User: The target is a bacterial glutathione peroxidase, and the starting design is a 78-residue minibinder.

Target: MTLYDIPLQTLTGEPTTLGELSGKAVLIVNVASKCGLTNQYLGLEAIHERYAERGFAVVGFPCNQFGGQEPGSAEEIQTFCSTSYGVTFPMMAKVEVNGPGRHPLYTELVTTADAAGEAGDIQWNFEKFLLDPAGKAVARFRPTTTPEDAAVIAAIEAALPA

Starting design: SMSVEELLRLAKEIIDEYERKHGPSNLVTILTNALRDDRLPPDFVRFLMTQVKDPDEKELLERILKVAEEIERVKEAQ

Structure prediction before any mutation:
């Protein structure tokens, strides 16, 4: 089973999979509307727009597990993202990323090591995983690493399809 | 005892004092944004403490953690 086969739902409840993005590099980010890091939506939208024509997408997964900072309904989340931050990248239904109720996608993602060689549980809102165009997790960035950090940009550039 | 508003103001002064002494940084930006939006719970501050190695940053976060814990305590008492 690949990451492309894991069932997902969009924020509006429509069934989908990451296979819809096959052939693109993808940055997966767990997100929250009421976090001290929520301004990262601006950088996420910026890199989504910058690299879209070169085969890249950001995908957001709302999560309420860190400080209760994403309590809203799907409609409230969608309204916030679009009106406050102009988000245009795909947003999925709210999920758990740690613990026994963890979404199967995150069971697989958390085996990915960061630059220090450390895998494991998601540490806070805005943790990031980069997939290559074949759907392989190739990099992991901890929450305080901004979307436009030089390391993130270098990893995206290296992962873009030919 | 201090009100939540007074504690938020204290946290701001701590961050501003640090910035005056050490200059701008990613950590100062994170703390300033989180404080403005009242999004600085103790668990977030504890997370930030795991991310820094600089002793001056650790000391800043230790001071902020105490204020964040007091804010949480006062809110729970209301």
């Amino acid at each position: 089973m690949t990451l492309y086969d894991i069932p997902l739902q969009t924020l509006t409840g429509e069934p989908t999979t990451l296979g819809e993005l096959s052939g693109k590099a993808v940055l997966i980010v767990n997100v929250a509307s009421k976090c001290g890091l929520t301004n990262q939506y601006l950088g996420l939208e910026a890199i989504h727009e910058r690299y879209a024509e070169r085969g890249f997408a950001v995908v957001g997964f709302p999560c309420n597990q860190f400080g209760g900072q994403e309590p809203g309904s799907a409609e409230e989340i969608q309204t916030f993202c679009s009106t406050s931050y102009g988000v245009t990248f795909p947003m999925m239904a709210k999920v758990e990323v740690n613990g026994p109720g963890r979404h199967p996608l995150y069971t697989e993602l958390v085996t990915t090591a960061d630059a220090a060689g450390e895998a494991g549980d998601i540490q806070w809102n805005f943790e990031k995983f980069l997939l290559d165009p074949a759907g392989k997790a190739v990099a992991r960035f901890r929450p305080t690493t901004t979307p436009e950090d030089a390391a993130v940009i270098a990893a995206i550039e290296a992962a873009l399809p030919a | 005892s201090m009100s939540v508003e007074e504690l938020l103001r204290l946290a701001k002064e701590i961050i501003d004092e640090y910035e005056r002494k050490h200059g701008p940084s990613n950590l100062v930006t994170i703390l300033t944004n989180a404080l403005r939006d009242d999004r600085l719970p103790p668990d977030f501050v504890r997370f930030l403490m795991t991310q820094v190695k600089d002793p001056d940053e650790k000391e800043l976060l230790e001071r902020i953690l105490k204020v964040a814990e007091e804010i949480e305590r006062v809110k729970e008492a209301q």

How does the binder sit?

Advisor: Its second helix lays I30 against target L37 and T144, while N26 hydrogen-bonds to the T144 backbone. In the following loop, R39 lies against target K34 and C35. On the third helix, D43, F44 and F47 gather around target W124, and Q51 hydrogen-bonds to target Q123.

All structures here, and all verdicts on binding, are computed rather than measured. Each candidate adds binder mutations to the template, the best design so far.

User: Do I30→S and D43→I cost us anything in binding?

Advisor: Yes, a large loss is predicted, and no reliable pose emerges. Serine shortens the side chain lying against target L37 and T144, while isoleucine replaces the acid beside target W124. Lost hydrophobic packing may matter, but either mutation could be responsible.

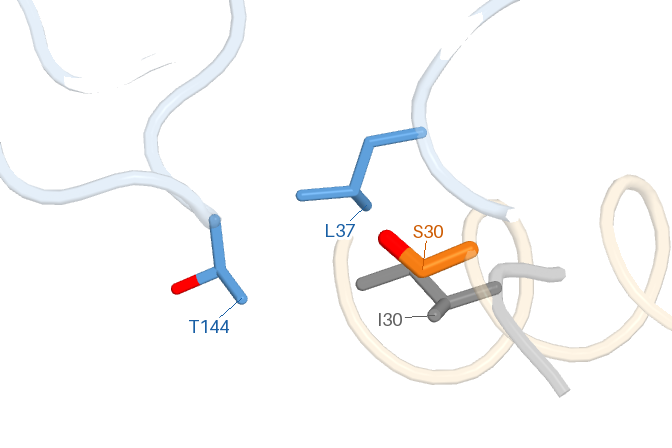
I30→S beside target L37 and T144, with the old side chain gray, the new one orange and target residues blue. Each close-up shows one of several predicted models, with close polar atoms joined by dashes; the text counts only contacts that most of the models share.

User: How do F44→W and F47→N alter recognition of the target?

Advisor: Predicted recognition worsens sharply, leaving the binder's placement uncertain. Both phenylalanines touch target W124 in the template. Tryptophan may crowd that patch, and small, polar asparagine probably cannot cover target Q123, W124, P143 and T144 as F47 does.

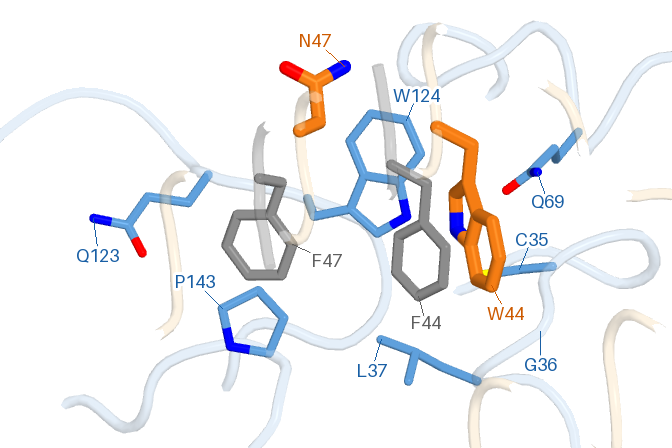
F44→W and F47→N near target L37, Q123, W124 and P143.

User: Do A34→H and L48→Y make the binder stickier?

Advisor: No, it is predicted to be far less sticky. A34 only grazes target G36, as L48 does target T144. There may be no room for rings, though no dependable pose is available to confirm that.

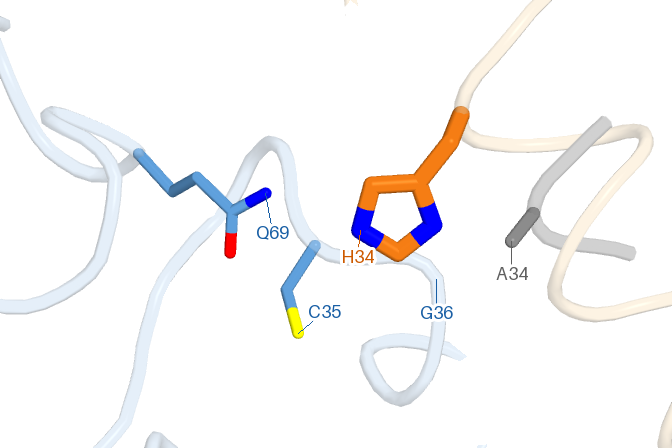
A34→H near target C35, G36 and Q69.

User: Is there a cost to A34→G, D43→S and L48→Y?

Advisor: Yes, modelled binding falls steeply, with no trustworthy pose. Glycine can loosen a helix, and serine offers target W124 less surface than aspartate. L48→Y is shared with the previous candidate, which makes it suspect without isolating it.

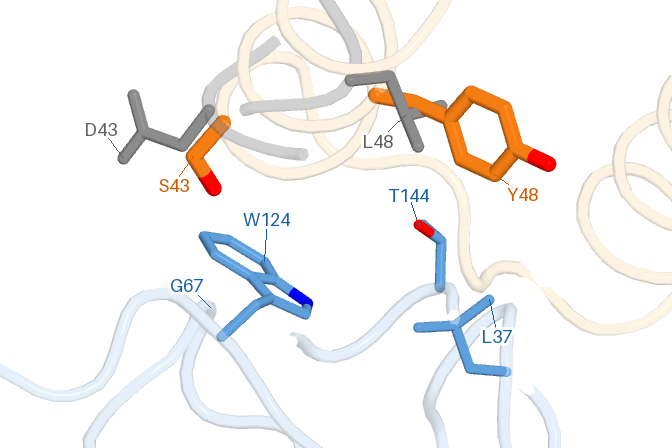
D43→S and L48→Y with target L37, G67, W124 and T144.

User: What do F47→R and L48→R do to recognition?

Advisor: It is predicted to be much poorer, and the binder cannot be placed with confidence. Adjacent positive charges replace hydrophobic side chains, probably a poor match for the rings of target W124 and P143 that F47 covers.

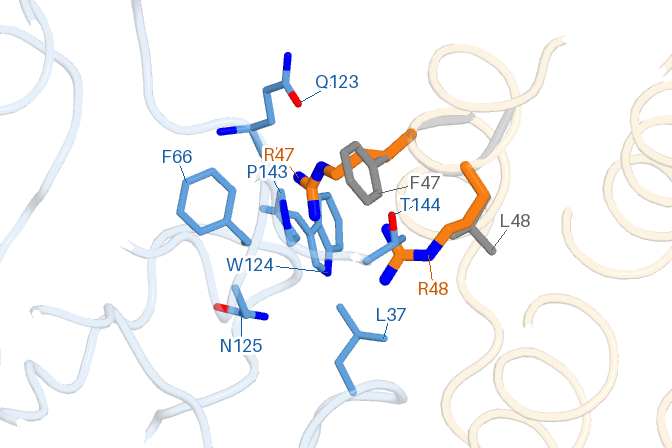
F47→R and L48→R laid onto the template's pose, near target W124, P143 and T144.

User: Is the binder stickier with R39→K and F47→D?

Advisor: No, far less sticky in the prediction, which finds no convincing pose. Lysine keeps a positive charge near target K34, while aspartate puts a short acid where a ring meets target W124 and P143. Burying that acid would probably be costly.

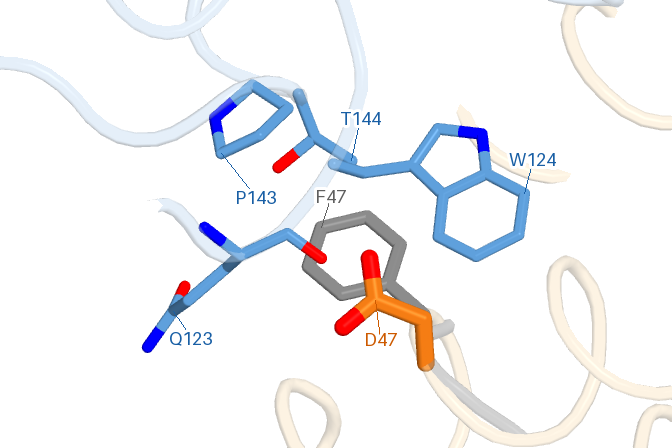
F47→D laid onto the template's pose, beside target Q123, W124, P143 and T144.

User: Do I30→Y and P41→S cost any binding?

Advisor: Yes, the predicted loss is large. Tyrosine adds bulk by target L37 and T144, and serine may relax the loop where P41 brushes target Q69. With the pose unresolved, both explanations are tentative.

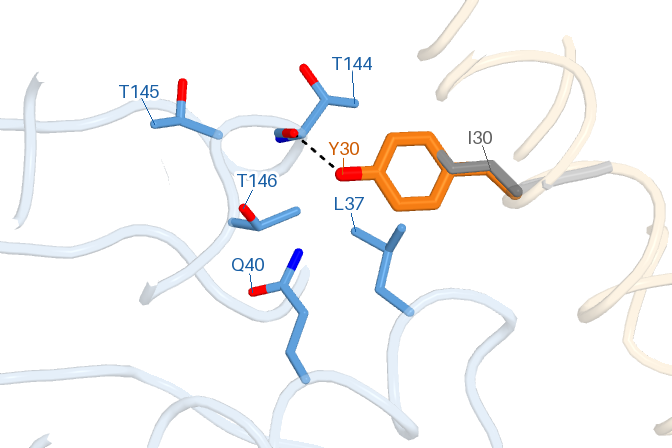
I30→Y near target L37, Q40 and T144.

User: How does recognition change with I30→W and F47→L?

Advisor: It worsens in the model. W30 still touches target L37 and T144, and L47 keeps target Q123, W124 and P143 but misses T144. The binder shifts, gaining contacts from N33 to target G36 and D37 to target K34, while N26 loses its hydrogen bond. Shape may matter here as well as hydrophobicity.

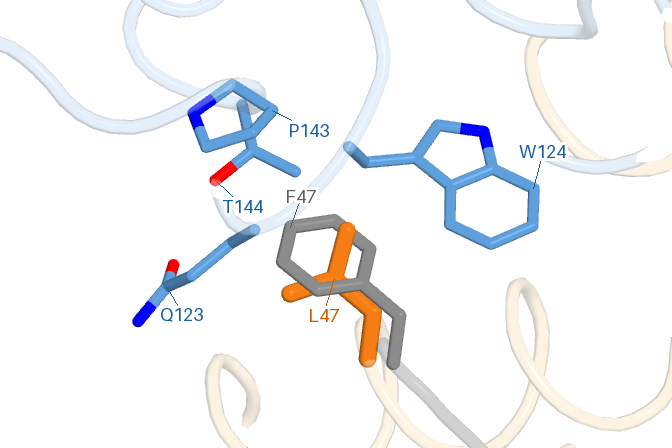
F47→L beside target Q123, W124, P143 and T144.

User: Do K21→R and R39→Q make it stickier?

Advisor: Yes, it is predicted to be stickier, and this becomes the template. Q39 gives up arginine's hydrogen bond to the target K34 backbone but still rests against K34 and C35. Removing a positive charge beside that lysine plausibly relieves repulsion. Position 21 makes no lasting target contact either way, though its contribution cannot be excluded.

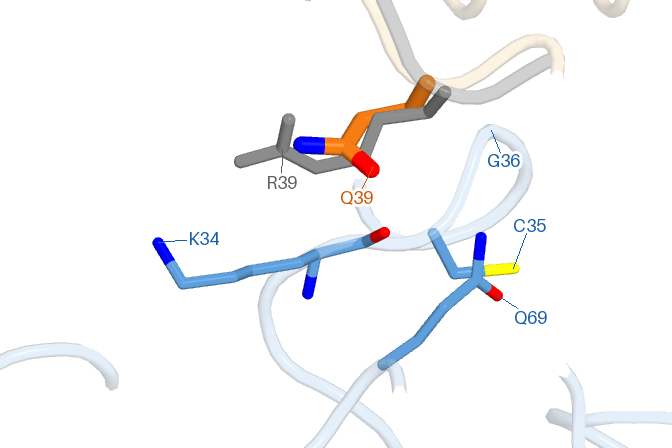
R39→Q beside target K34 and C35.

User: Do we give up binding with Q39→L and F47→L?

Advisor: Yes, predicted binding drops. L39 keeps target K34 but loses C35, and L47 keeps target W124 and P143 but loses Q123 and T144. The pose shifts, with N26 and I30 leaving target T144 as I30 and N33 settle against target G36. Both candidates carrying L47 move, hinting that the ring helps seat the binder.

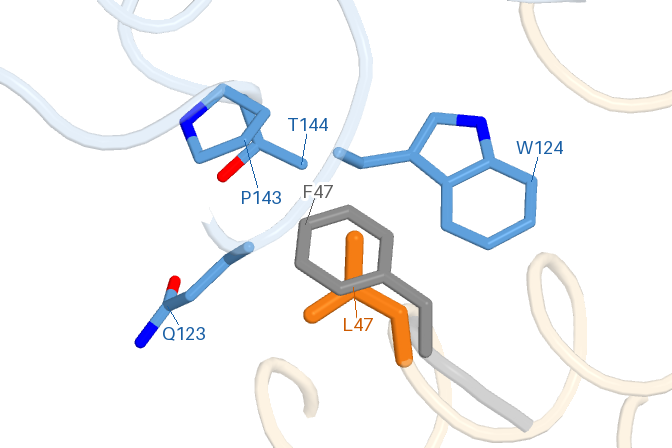
F47→L with target Q123, W124, P143 and T144.

User: How do I30→M and D43→T affect recognition?

Advisor: Computed recognition is far worse. M30 still meets target L37 and T144, and T43 still meets target W124, so the local contacts do not explain it. Elsewhere, N26 and Q51 lose their hydrogen bonds and A34 leaves target G36, suggesting a poorer overall fit.

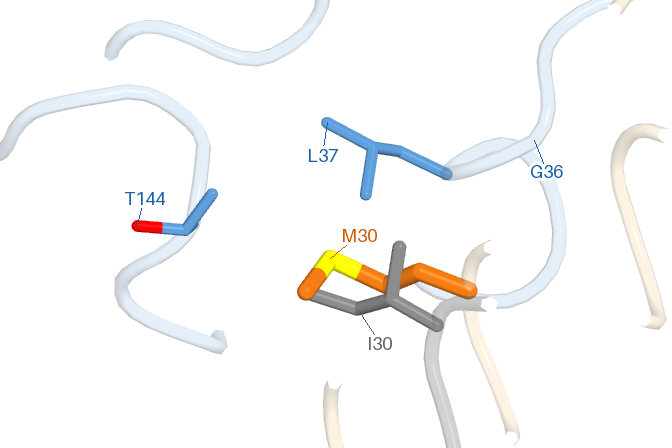
I30→M near target G36, L37 and T144.

User: Do N33→Y and Q51→Y add stickiness?

Advisor: No, the binder is expected to be less sticky. Y33 lies against target G36 and N39, which asparagine only skims, and Y51 keeps the bond to target Q123 while reaching target R142. However, N26 loses its bond to target T144, A34 leaves target G36 and Q39 leaves target C35, which may outweigh the gains.

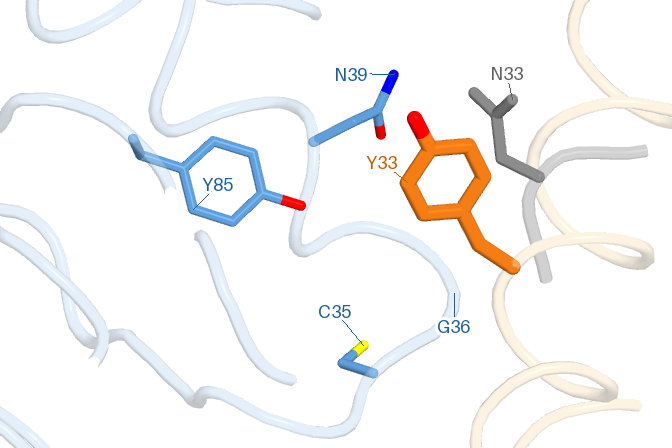
N33→Y near target G36, N39 and Y85.

User: Do N26→S and I30→Y carry a binding cost?

Advisor: Yes, modelled binding weakens. Serine loses the bond to the target T144 backbone, perhaps because it is too short. Y30 bonds there instead and retains its packing, and N33 gains a bond to the target G36 backbone. Against that, A34, Q39 and Q51 lose their contacts with target G36, C35 and Q123, respectively.

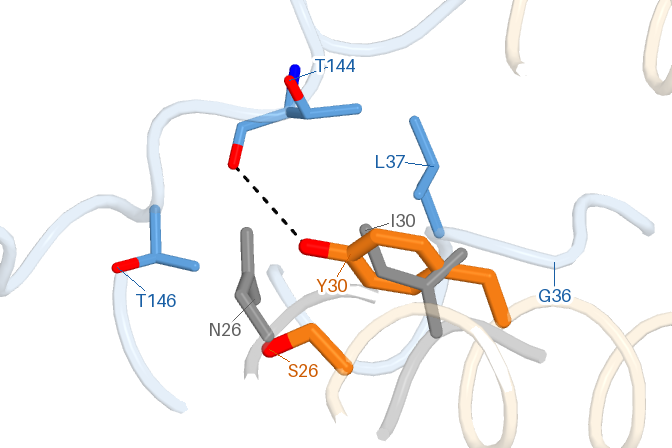
N26→S and I30→Y with target G36, L37, T144 and T146.

User: What happens to recognition with D43→M and F44→M?

Advisor: It is predicted to deteriorate greatly, with no reliable pose. In the template, F44 spans target G36, L37 and W124, and D43 also touches that tryptophan. Flexible methionines may not reproduce the fit of a flat ring and a short acid.

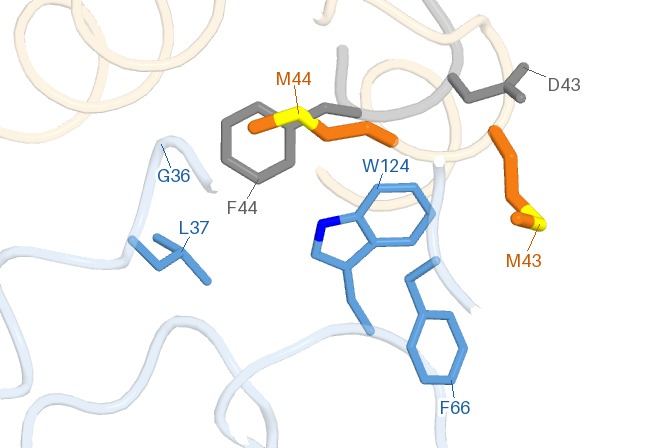
D43→M and F44→M near target G36, L37, F66 and W124.

User: Is it stickier with N33→F and E72→Q?

Advisor: Yes, stickier by prediction, and both mutations enter the template. F33 turns a glancing touch on target G36 and N39 into packing, while position 72 has no steady target contact. The ring may help, but it is not tested alone, and Y33 makes the same contacts in a candidate that fares worse.

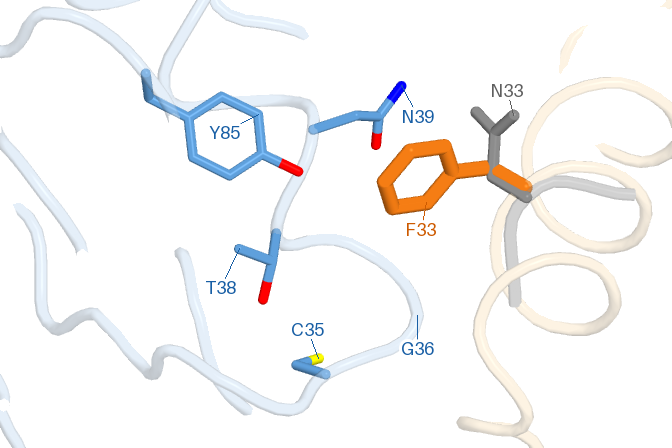
N33→F near target G36, N39 and Y85.

User: Do N26→K, F33→N and P41→K cost us anything?

Advisor: No, predicted binding improves, making this the template. K26 keeps the bond to the target T144 backbone and also packs against that residue. Where proline only brushes target Q69, K41 bonds to the target K34 backbone, and D43 gains a bond to target Q69. The restored N33 holds target N39 but not G36. Together the gains seem to outweigh I30 leaving target L37, F47 leaving target T144 and Q51 losing its bond.

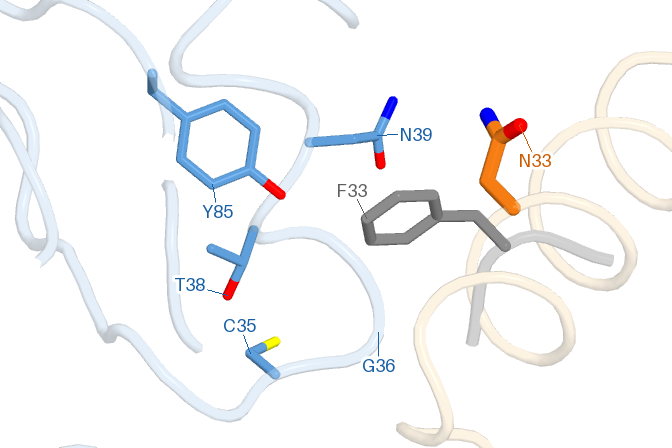
F33→N near target G36, N39 and Y85.

User: How do N33→E, K41→E and F47→Y alter recognition?

Advisor: Predicted recognition is much worse. E33, E41 and Y47 form hydrogen bonds to target N39, Q69 and Q123, respectively, and Y47 retains the ring's packing. But glutamate cannot donate lysine's bond to the target K34 backbone, and D43 loses its bond to target Q69. The new bonds may not repay those losses and the cost of shedding water.

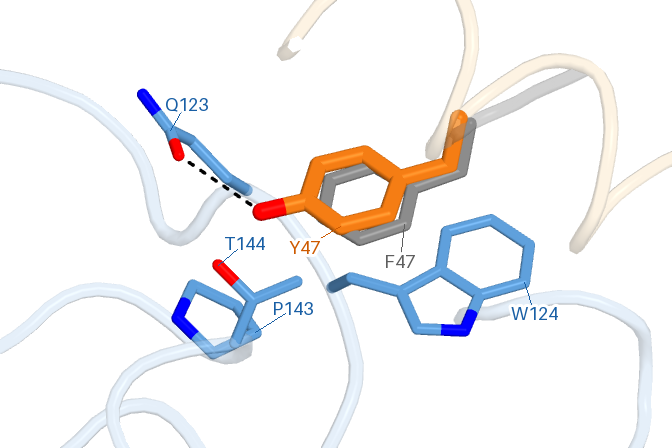
F47→Y beside target Q123, W124, P143 and T144.

User: Do R36→V and K41→N make the binder stickier?

Advisor: No, it is computed to be far less sticky. V36 loses arginine's faint contact with target N39, and N41 only grazes target K34 and Q69. Again the bond to the target K34 backbone disappears, along with D43's bond to target Q69. Lysine's reach may matter, although valine could also weaken the helix.

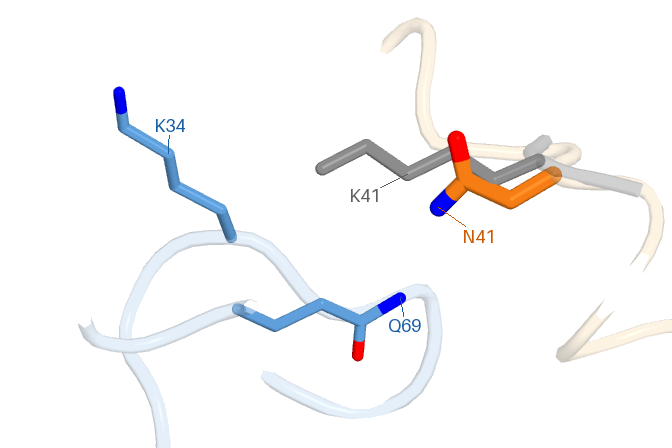
K41→N beside target K34 and Q69.

User: Which design comes out best, and what does this target want?

Advisor: The best carries K21→R, N26→K, R39→Q, P41→K and E72→Q. Its predicted binding is far better than the starting design's, and its interface is modelled with confidence.

Final design: SMSVEELLRLAKEIIDEYERRHGPSKLVTILTNALRDDQLKPDFVRFLMTQVKDPDEKELLERILKVAEEIQRVKEAQ

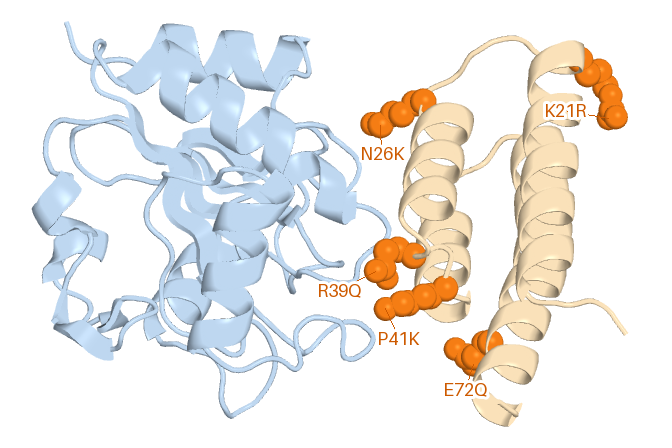
The final complex, with the target pale blue, the binder pale orange and side chains that differ from the start as orange spheres.

The predictions favor a closely fitted hydrophobic centre: F44 against target G36, L37 and W124, F47 against target Q123, W124 and P143, I30 on target T144, and a small A34 by target G36.

Around it, they favor long hydrogen-bond donors that reach the target's backbone, with K26 at target T144 and K41 at target K34. They also favor neutral Q39 beside target K34 and C35, and D43 linking target Q69 and W124. Binder position 33 accepts asparagine or phenylalanine against target N39.

They argue against replacing F44, F47, I30 or D43, shortening K41 or reversing its charge, and putting tyrosine or arginine at binder position 48. Since every candidate combines mutations, these preferences are inferences, with the most consistent support for keeping F47.